The binder covers a mixed surface on a bacterial CheY-like receiver: a helix bearing a phenylalanine and several arginines, an acidic pocket with a lysine beside it, and loops presenting alanine, leucine and proline.

Target sequence: MAKLLLVEDTEEIWDFLSRRLQRRGHEVVLAHDGQEGVSTAREARPEVILLDMNLPVMDGWTAARTLKDDPATRAIPIIALTAHALAGDREKALAAGCDDYHPKPVDFSKLLAQIDAALGTAS

Starting minibinder, 79 residues: SEAEEKRFRRDLTALQAPIKAKAIAKADALTARSLREGLGTPRALRKYLRERNRIGRKQERQVERVIKKLYRAFAKAHQ

Modelled complex:
């Protein structure tokens, strides 16, 4: 069981993902834009952040860089949720400091494995 | 169930595939045209990147519109 922060602006998607993560015993905290994601990470101190790169207000790339620049949150693993239709999104997520990426549409089995790996290798 | 989730993910992928394929084709055509015209100036490069990003964002918005119904239906079936 781990505390996860899910940063996702689309209700149908965050409702789907949060329910399934909760069934696997995780606590899920939600944020609906990049600014809220940064604030919530500081307050809730999650063990892993699932971060959509395409967010309103503050995009996910900026949010990832902000989180990794801040000593309070830089140690928290970030798994980027990316739309990988065009080349470069994976490299952009990693350059912003994300620790892993997951292409949309979400493969829940693979996402769970990535969360487990992030928890086991958190530095 | 696992079988239902696998079918759901397959349906999501199939629904998105033609939208993604069209975006890739547009991006490839843009790249080919831009290389013919030249990318040697900062202005030409910035224009290319803006247009490429616009194609990607349009694709994401189109995908969002078509998948919402599938997510709602799946959630109802698994209340």

All structures and binding outcomes here are computed estimates, and none has been measured. Each trial changes binder residues in the incumbent, the best design so far.

## Trial 1

Q: How does glycine 56 to valine look for binding?

A: Poor; predicted binding deteriorates. Position 56 lies in the binder's second helix, but neither design can be placed reliably on the target, so contacts cannot explain the loss. The start remains the incumbent.

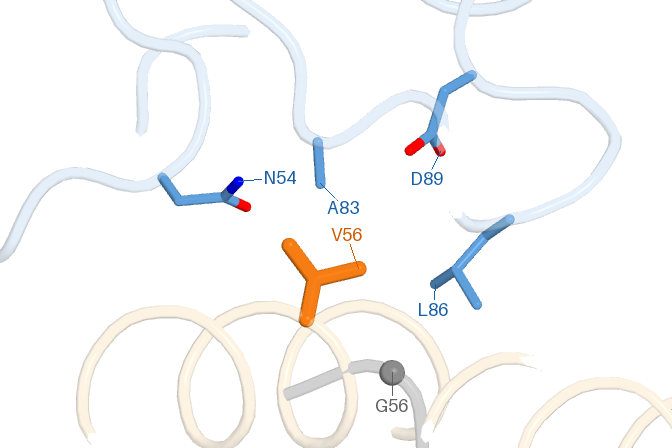
Glycine 56 to valine near target Asn54, Ala83 and Leu86, with the old side chain gray, the new orange and target residues blue. Throughout, dashed lines are the polar contacts of just the one model drawn; some don't hold up in repeat predictions, and the text doesn't count them.

## Trial 2

Q: Does the glutamate 64 to lysine variant hold the target more tightly?

A: Yes, by prediction, and it becomes the incumbent. The binder now settles into a definite position. Its second-helix Lys64 forms salt bridges with target Glu8, Asp9 and Asp52 and hydrogen-bonds to the Asn54 backbone. Matching this acidic pocket plausibly outweighs repulsion from target Lys104.

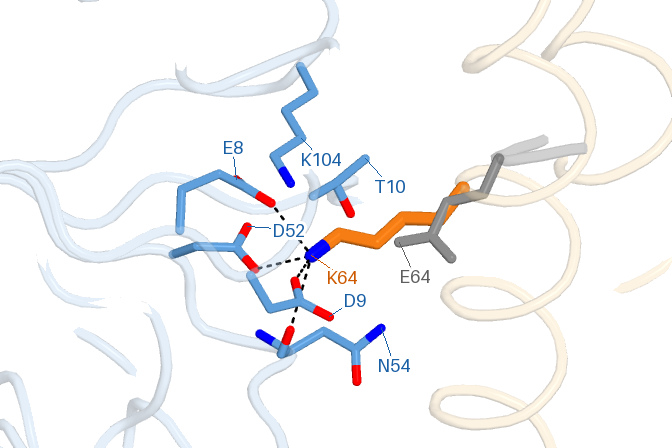
Glutamate 64 to lysine, with target Glu8, Asp9, Asp52 and Lys104.

## Trial 3

Q: Do arginine 9 to glutamate and lysine 64 to isoleucine together favour or disfavour binding?

A: They strongly disfavour predicted binding and are dropped. No reliable placement remains. Isoleucine cannot replace the lysine's salt bridges, and glutamate may repel target Asp107, which paired with first-helix Arg9. Either change could be responsible.

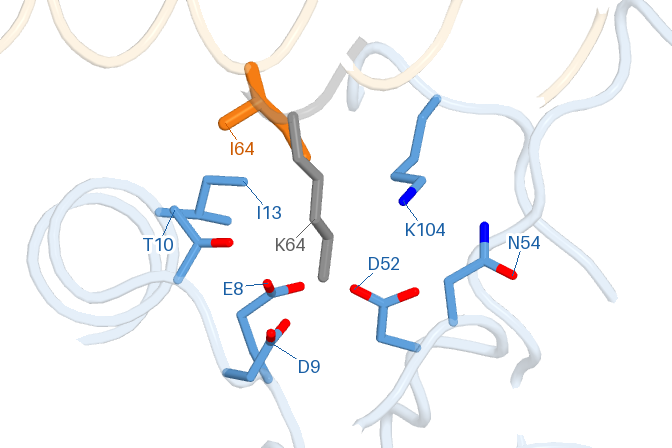
Lysine 64 to isoleucine, with target Glu8, Asp9 and Asp52.

## Trial 4

Q: Would the lysine 6 to aspartate variant bind better or worse than the incumbent?

A: Neither; it is predicted to bind about the same, so Lys6 stays. Neither side chain makes lasting contact with the target from this first-helix position, although binder Arg9 loses its bridge to target Asp107.

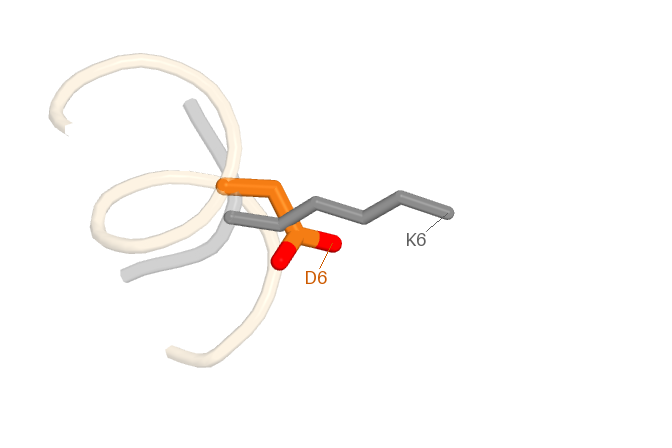
Lysine 6 to aspartate, with no target residue near enough to draw.

## Trial 5

Q: How do glutamine 16 to valine and lysine 64 to glutamate look for binding?

A: Very promising: predicted binding improves greatly, and both are kept. First-helix Gln16 only grazed target Lys104 and Pro105, whereas valine rests against the proline's nonpolar ring. Glu64 gives up the acidic partners to pair with target Lys104, and binder Val63 and Ile67 gain contacts. Only Val16 now differs from the start, so it accounts for the advance over that design, probably through hydrophobic packing.

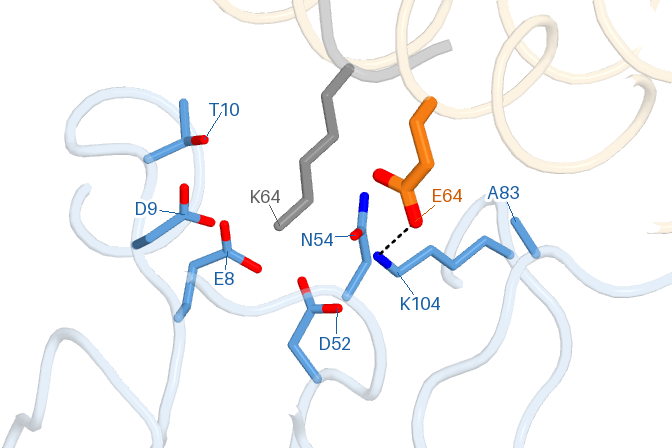
Lysine 64 to glutamate, with target Asp52, Asn54 and Lys104.

## Trial 6

Q: Does arginine 9 to glutamine tighten the binder's hold?

A: Seemingly not; the modelled grip stays similar, and Arg9 remains. Glutamine trades the salt bridge with target Asp107 for a hydrogen bond to the Phe108 backbone, while binder Glu5 gains a bridge to target Arg23. These effects may cancel.

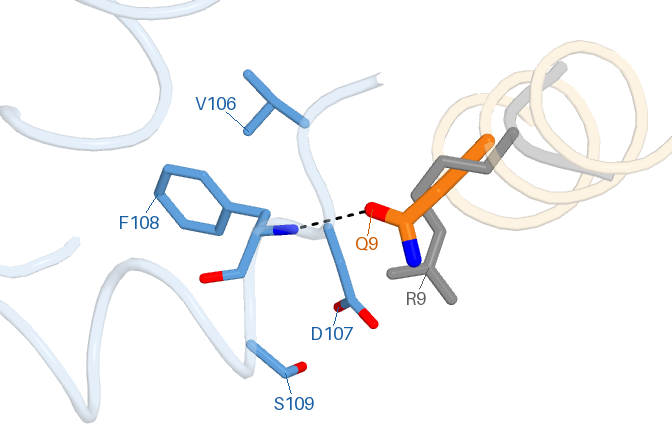
Arginine 9 to glutamine, with target Asp107 and Phe108.

## Trial 7

Q: Do glycine 56 to leucine and glutamine 59 to tryptophan favour or disfavour binding?

A: They heavily disfavour computed binding and are discarded. Gly56 skimmed target His84 and Leu86, while binder Gln59 hydrogen-bonded to the backbone of target Ala83 and Ala85. The binder now sits differently, with Trp59 against target Phe16 and Arg19, suggesting that the added bulk does not fit beside the loop.

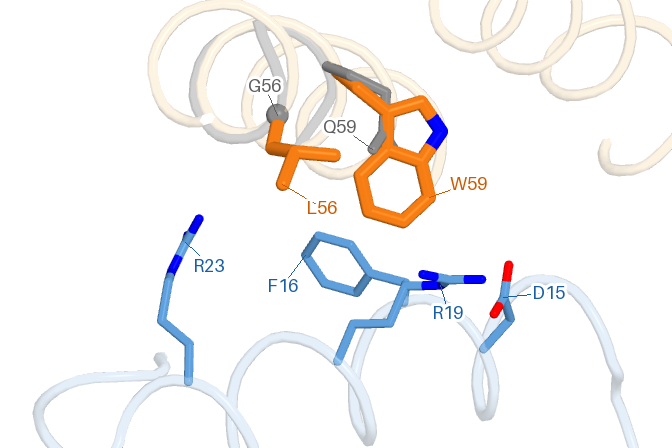
Glutamine 59 to tryptophan and glycine 56 to leucine, with target Phe16 and Arg19 and the old binder laid onto the new pose.

## Trial 8

Q: Would the glutamine 59 to alanine variant bind better or worse?

A: About the same, by prediction, so the incumbent stands. Alanine loses the backbone hydrogen bonds and only brushes target Ala85, which suggests those bonds contribute little.

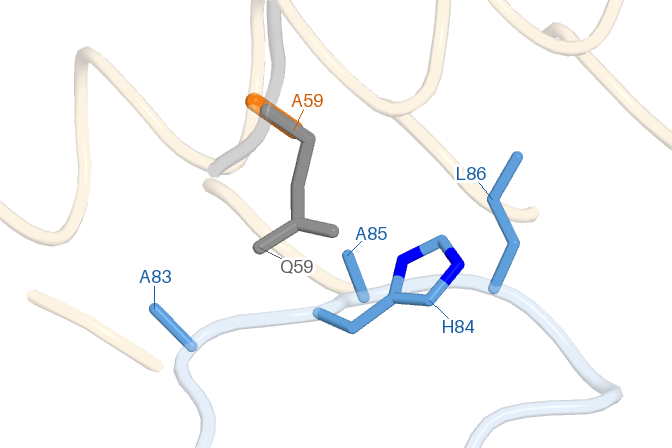
Glutamine 59 to alanine, with target Ala83 and Ala85.

## Trial 9

Q: How do phenylalanine 8 to valine and arginine 52 to tryptophan look for binding?

A: Very poor; predicted binding falls sharply, and neither is kept. Position 8 still meets target Phe16, and position 52 still meets target Leu86, so the contacts leave this largely unexplained. Valine may cover Phe16 less well than an aromatic ring, but its effect is not isolated.

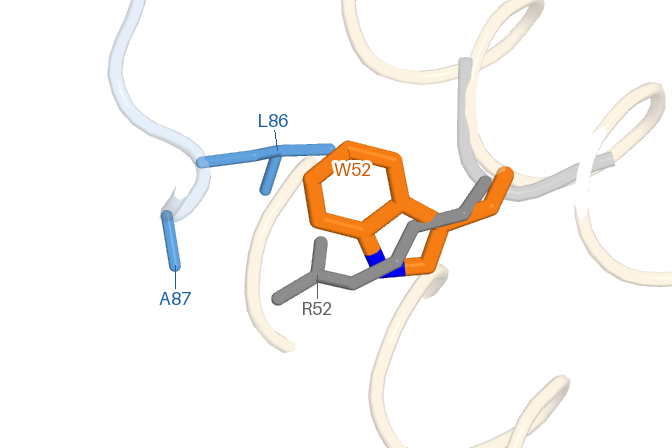
Arginine 52 to tryptophan, with target Leu86 and Ala87.

## Trial 10

Q: Does the glycine 56 to asparagine variant hold on more tightly?

A: Seemingly not; its modelled grip loosens greatly, so Gly56 stays. Asparagine finds no lasting partner, and the binder shifts, separating its Phe8 from target Phe16. Close approach to the target's His84 loop may leave little room for a side chain here.

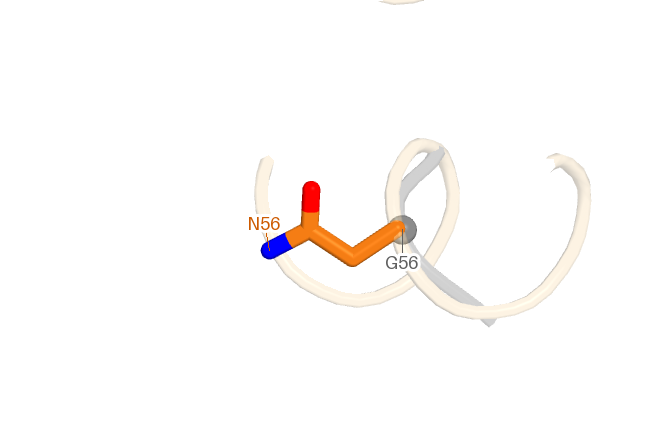
Glycine 56 to asparagine, with the old binder laid onto the new pose and no target residue near enough to draw.

## Trial 11

Q: Do arginine 9 to lysine and valine 16 to alanine favour or disfavour binding?

A: They strongly disfavour predicted binding and are dropped. The binder no longer docks convincingly. Lysine keeps the charge that paired with target Asp107, so alanine's reduced reach toward target Pro105 is the likelier cause, though unproven.

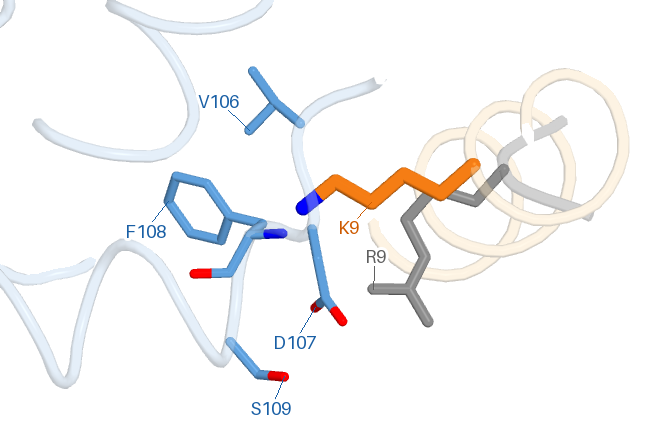
Arginine 9 to lysine, laid onto the earlier pose, with target Asp107 and Phe108.

## Trial 12

Q: Would the glutamate 5 to histidine variant bind better or worse?

A: Far worse than the incumbent, by prediction, so Glu5 stays. Its salt bridge to target Arg20 disappears, and the binder repositions with His5 hydrogen-bonded to target Asp9. The negative charge probably helps anchor the first helix.

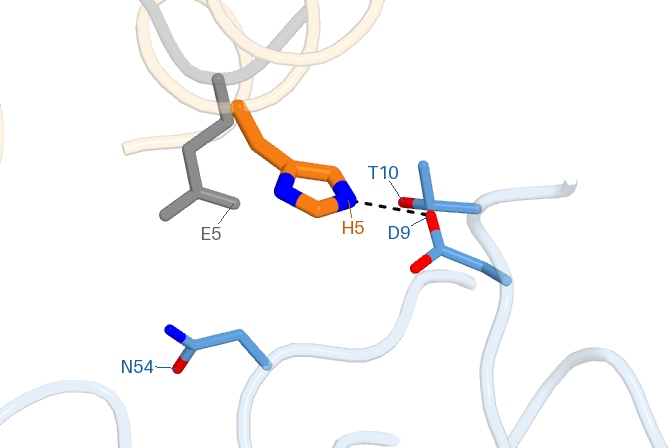
Glutamate 5 to histidine, with target Asp9 and Thr10 and the old binder laid onto the new pose.

## Trial 13

Q: How do lysine 6 to aspartate and arginine 9 to glutamine look together?

A: Promising: predicted binding improves, giving a new incumbent. Position 6, previously unengaged, forms a salt bridge with target Arg20. Position 9 leaves target Asp107 to lie against Phe16 and hydrogen-bond to Arg20, while binder Glu2 and Glu5 gain arginine partners. Each change alone made little difference, Asp6 on an earlier incumbent, so this basic patch may prefer both positive charges removed.

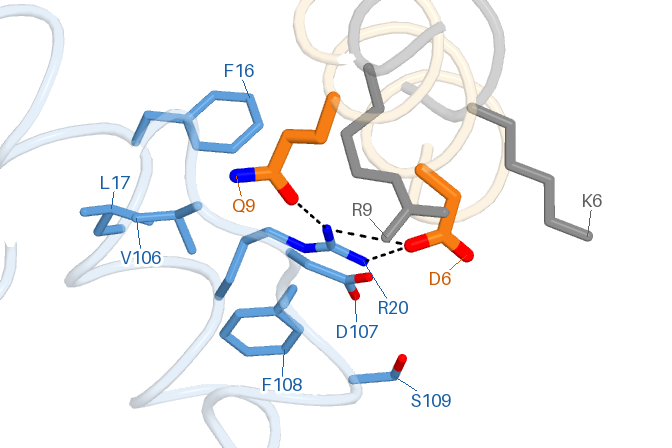
Arginine 9 to glutamine and lysine 6 to aspartate, with target Phe16, Arg20 and Asp107.

## Trial 14

Q: Does lysine 20 to tryptophan tighten the hold?

A: Seemingly not; the computed grip loosens, and first-helix Lys20 stays. Tryptophan touches target Ala85, Lys104 and Pro105 but loses lysine's hydrogen bond to the Lys104 backbone. Binder Ala27 and Arg52 also leave target Leu86, perhaps pushed away by the bulky ring.

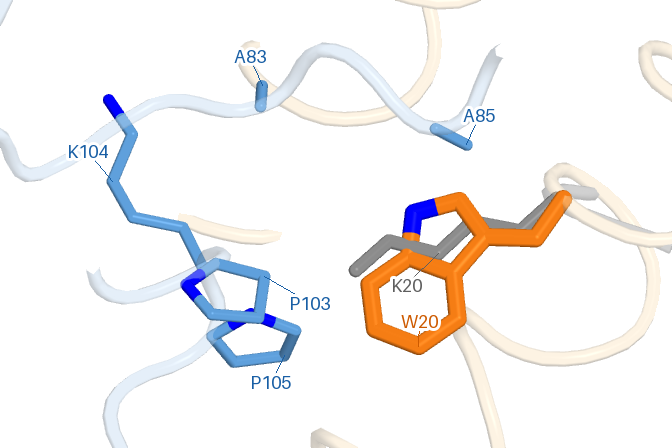
Lysine 20 to tryptophan, with target Ala85, Lys104 and Pro105.

## Trial 15

Q: Do glutamate 64 to aspartate and alanine 75 to glycine favour or disfavour binding?

A: They disfavour predicted binding and are discarded. The shorter aspartate still pairs with target Lys104 but no longer reaches Ala83. Glycine loses contact with target Glu12 and may destabilise the second helix. Either could matter.

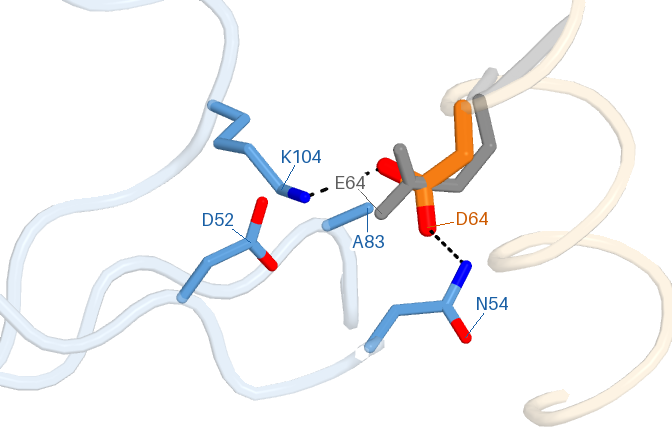
Glutamate 64 to aspartate, with target Asn54, Ala83 and Lys104.

## Trial 16

Q: Would glutamate 5 to histidine with glutamine 59 to histidine bind better or worse?

A: Worse, by prediction, so the incumbent stands. His5 stays against target Phe16 and Arg20 but lacks the bridges to Arg20 and Arg23, while His59 loses the target's Ala85 loop. The earlier single changes point toward the lost charge, without clearing His59.

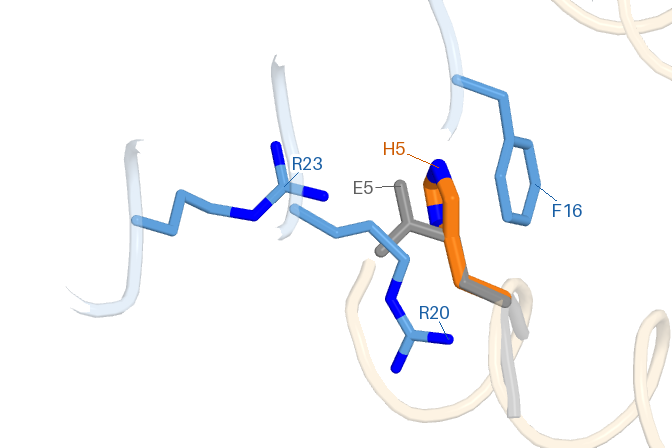
Glutamate 5 to histidine, with target Phe16, Arg20 and Arg23.

## Trial 17

Q: How do arginine 52 to valine and glutamate 60 to serine look for binding?

A: Unremarkable, with predicted binding essentially unchanged; neither is kept. Valine scarcely reaches target Leu86 and loses the Ala87 backbone hydrogen bond. Serine gives up a hydrogen bond to target His84 but nestles against it and Ala83. Both bonds appear dispensable.

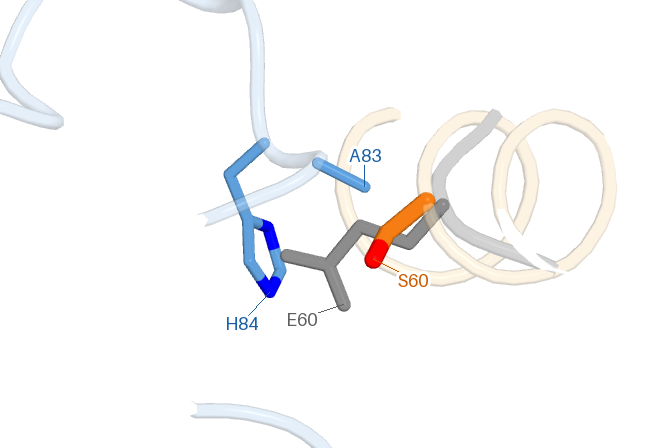
Glutamate 60 to serine, with target Ala83 and His84.

## Trial 18

Q: Do glutamine 9 to leucine and arginine 52 to phenylalanine tighten the hold?

A: Seemingly not; the modelled grip stays similar, and the incumbent remains. Hydrogen bonds to target Arg20 and Ala87 disappear, but the nonpolar replacements still touch Phe16 and Leu86 respectively, which may compensate.

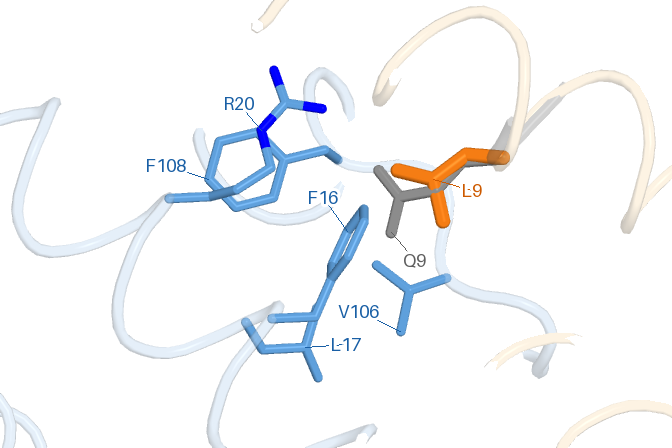
Glutamine 9 to leucine, with target Phe16 and Arg20.

## The overall best

The best design comes from trial 13: SEAEEDRFQRDLTALVAPIKAKAIAKADALTARSLREGLGTPRALRKYLRERNRIGRKQERQVERVIKKLYRAFAKAHQ

It carries lysine 6 to aspartate, arginine 9 to glutamine and glutamine 16 to valine, and is predicted to bind far better than the start.

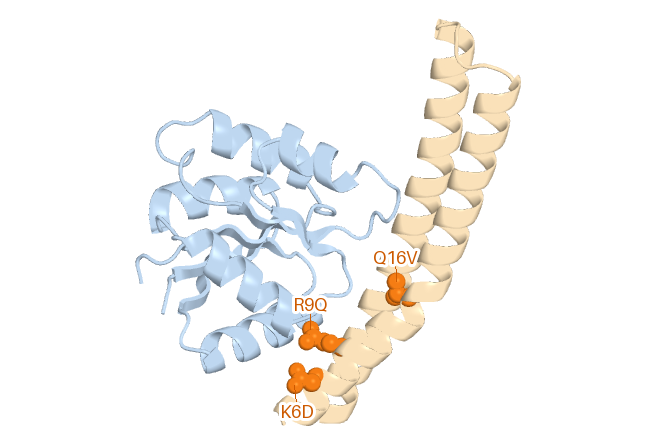
The final complex, target pale blue and binder pale orange, with side chains that differ from the start as orange spheres.

## What this target wants

The predictions favour a nonpolar centre, with binder Val16 joining Leu12 and Ile67 on target Pro105. Binder Phe8, Tyr71 and Phe74 surround target Phe16, though none is tested alone. They also favour acidic residues facing the target's arginines, especially Glu5, along with Asp6 paired with an uncharged residue at position 9. With Val16 present, binder Glu64 suits target Lys104.

Binder positions 52, 59 and 60 accept some substitutions, including smaller side chains. The predictions argue against replacing Gly56, putting histidine at 5 or putting tryptophan at 20. Less certainly, since these come only in pairs, they also discourage shrinking residues 8, 16, 64 or 75 and placing tryptophan at 52 or 59.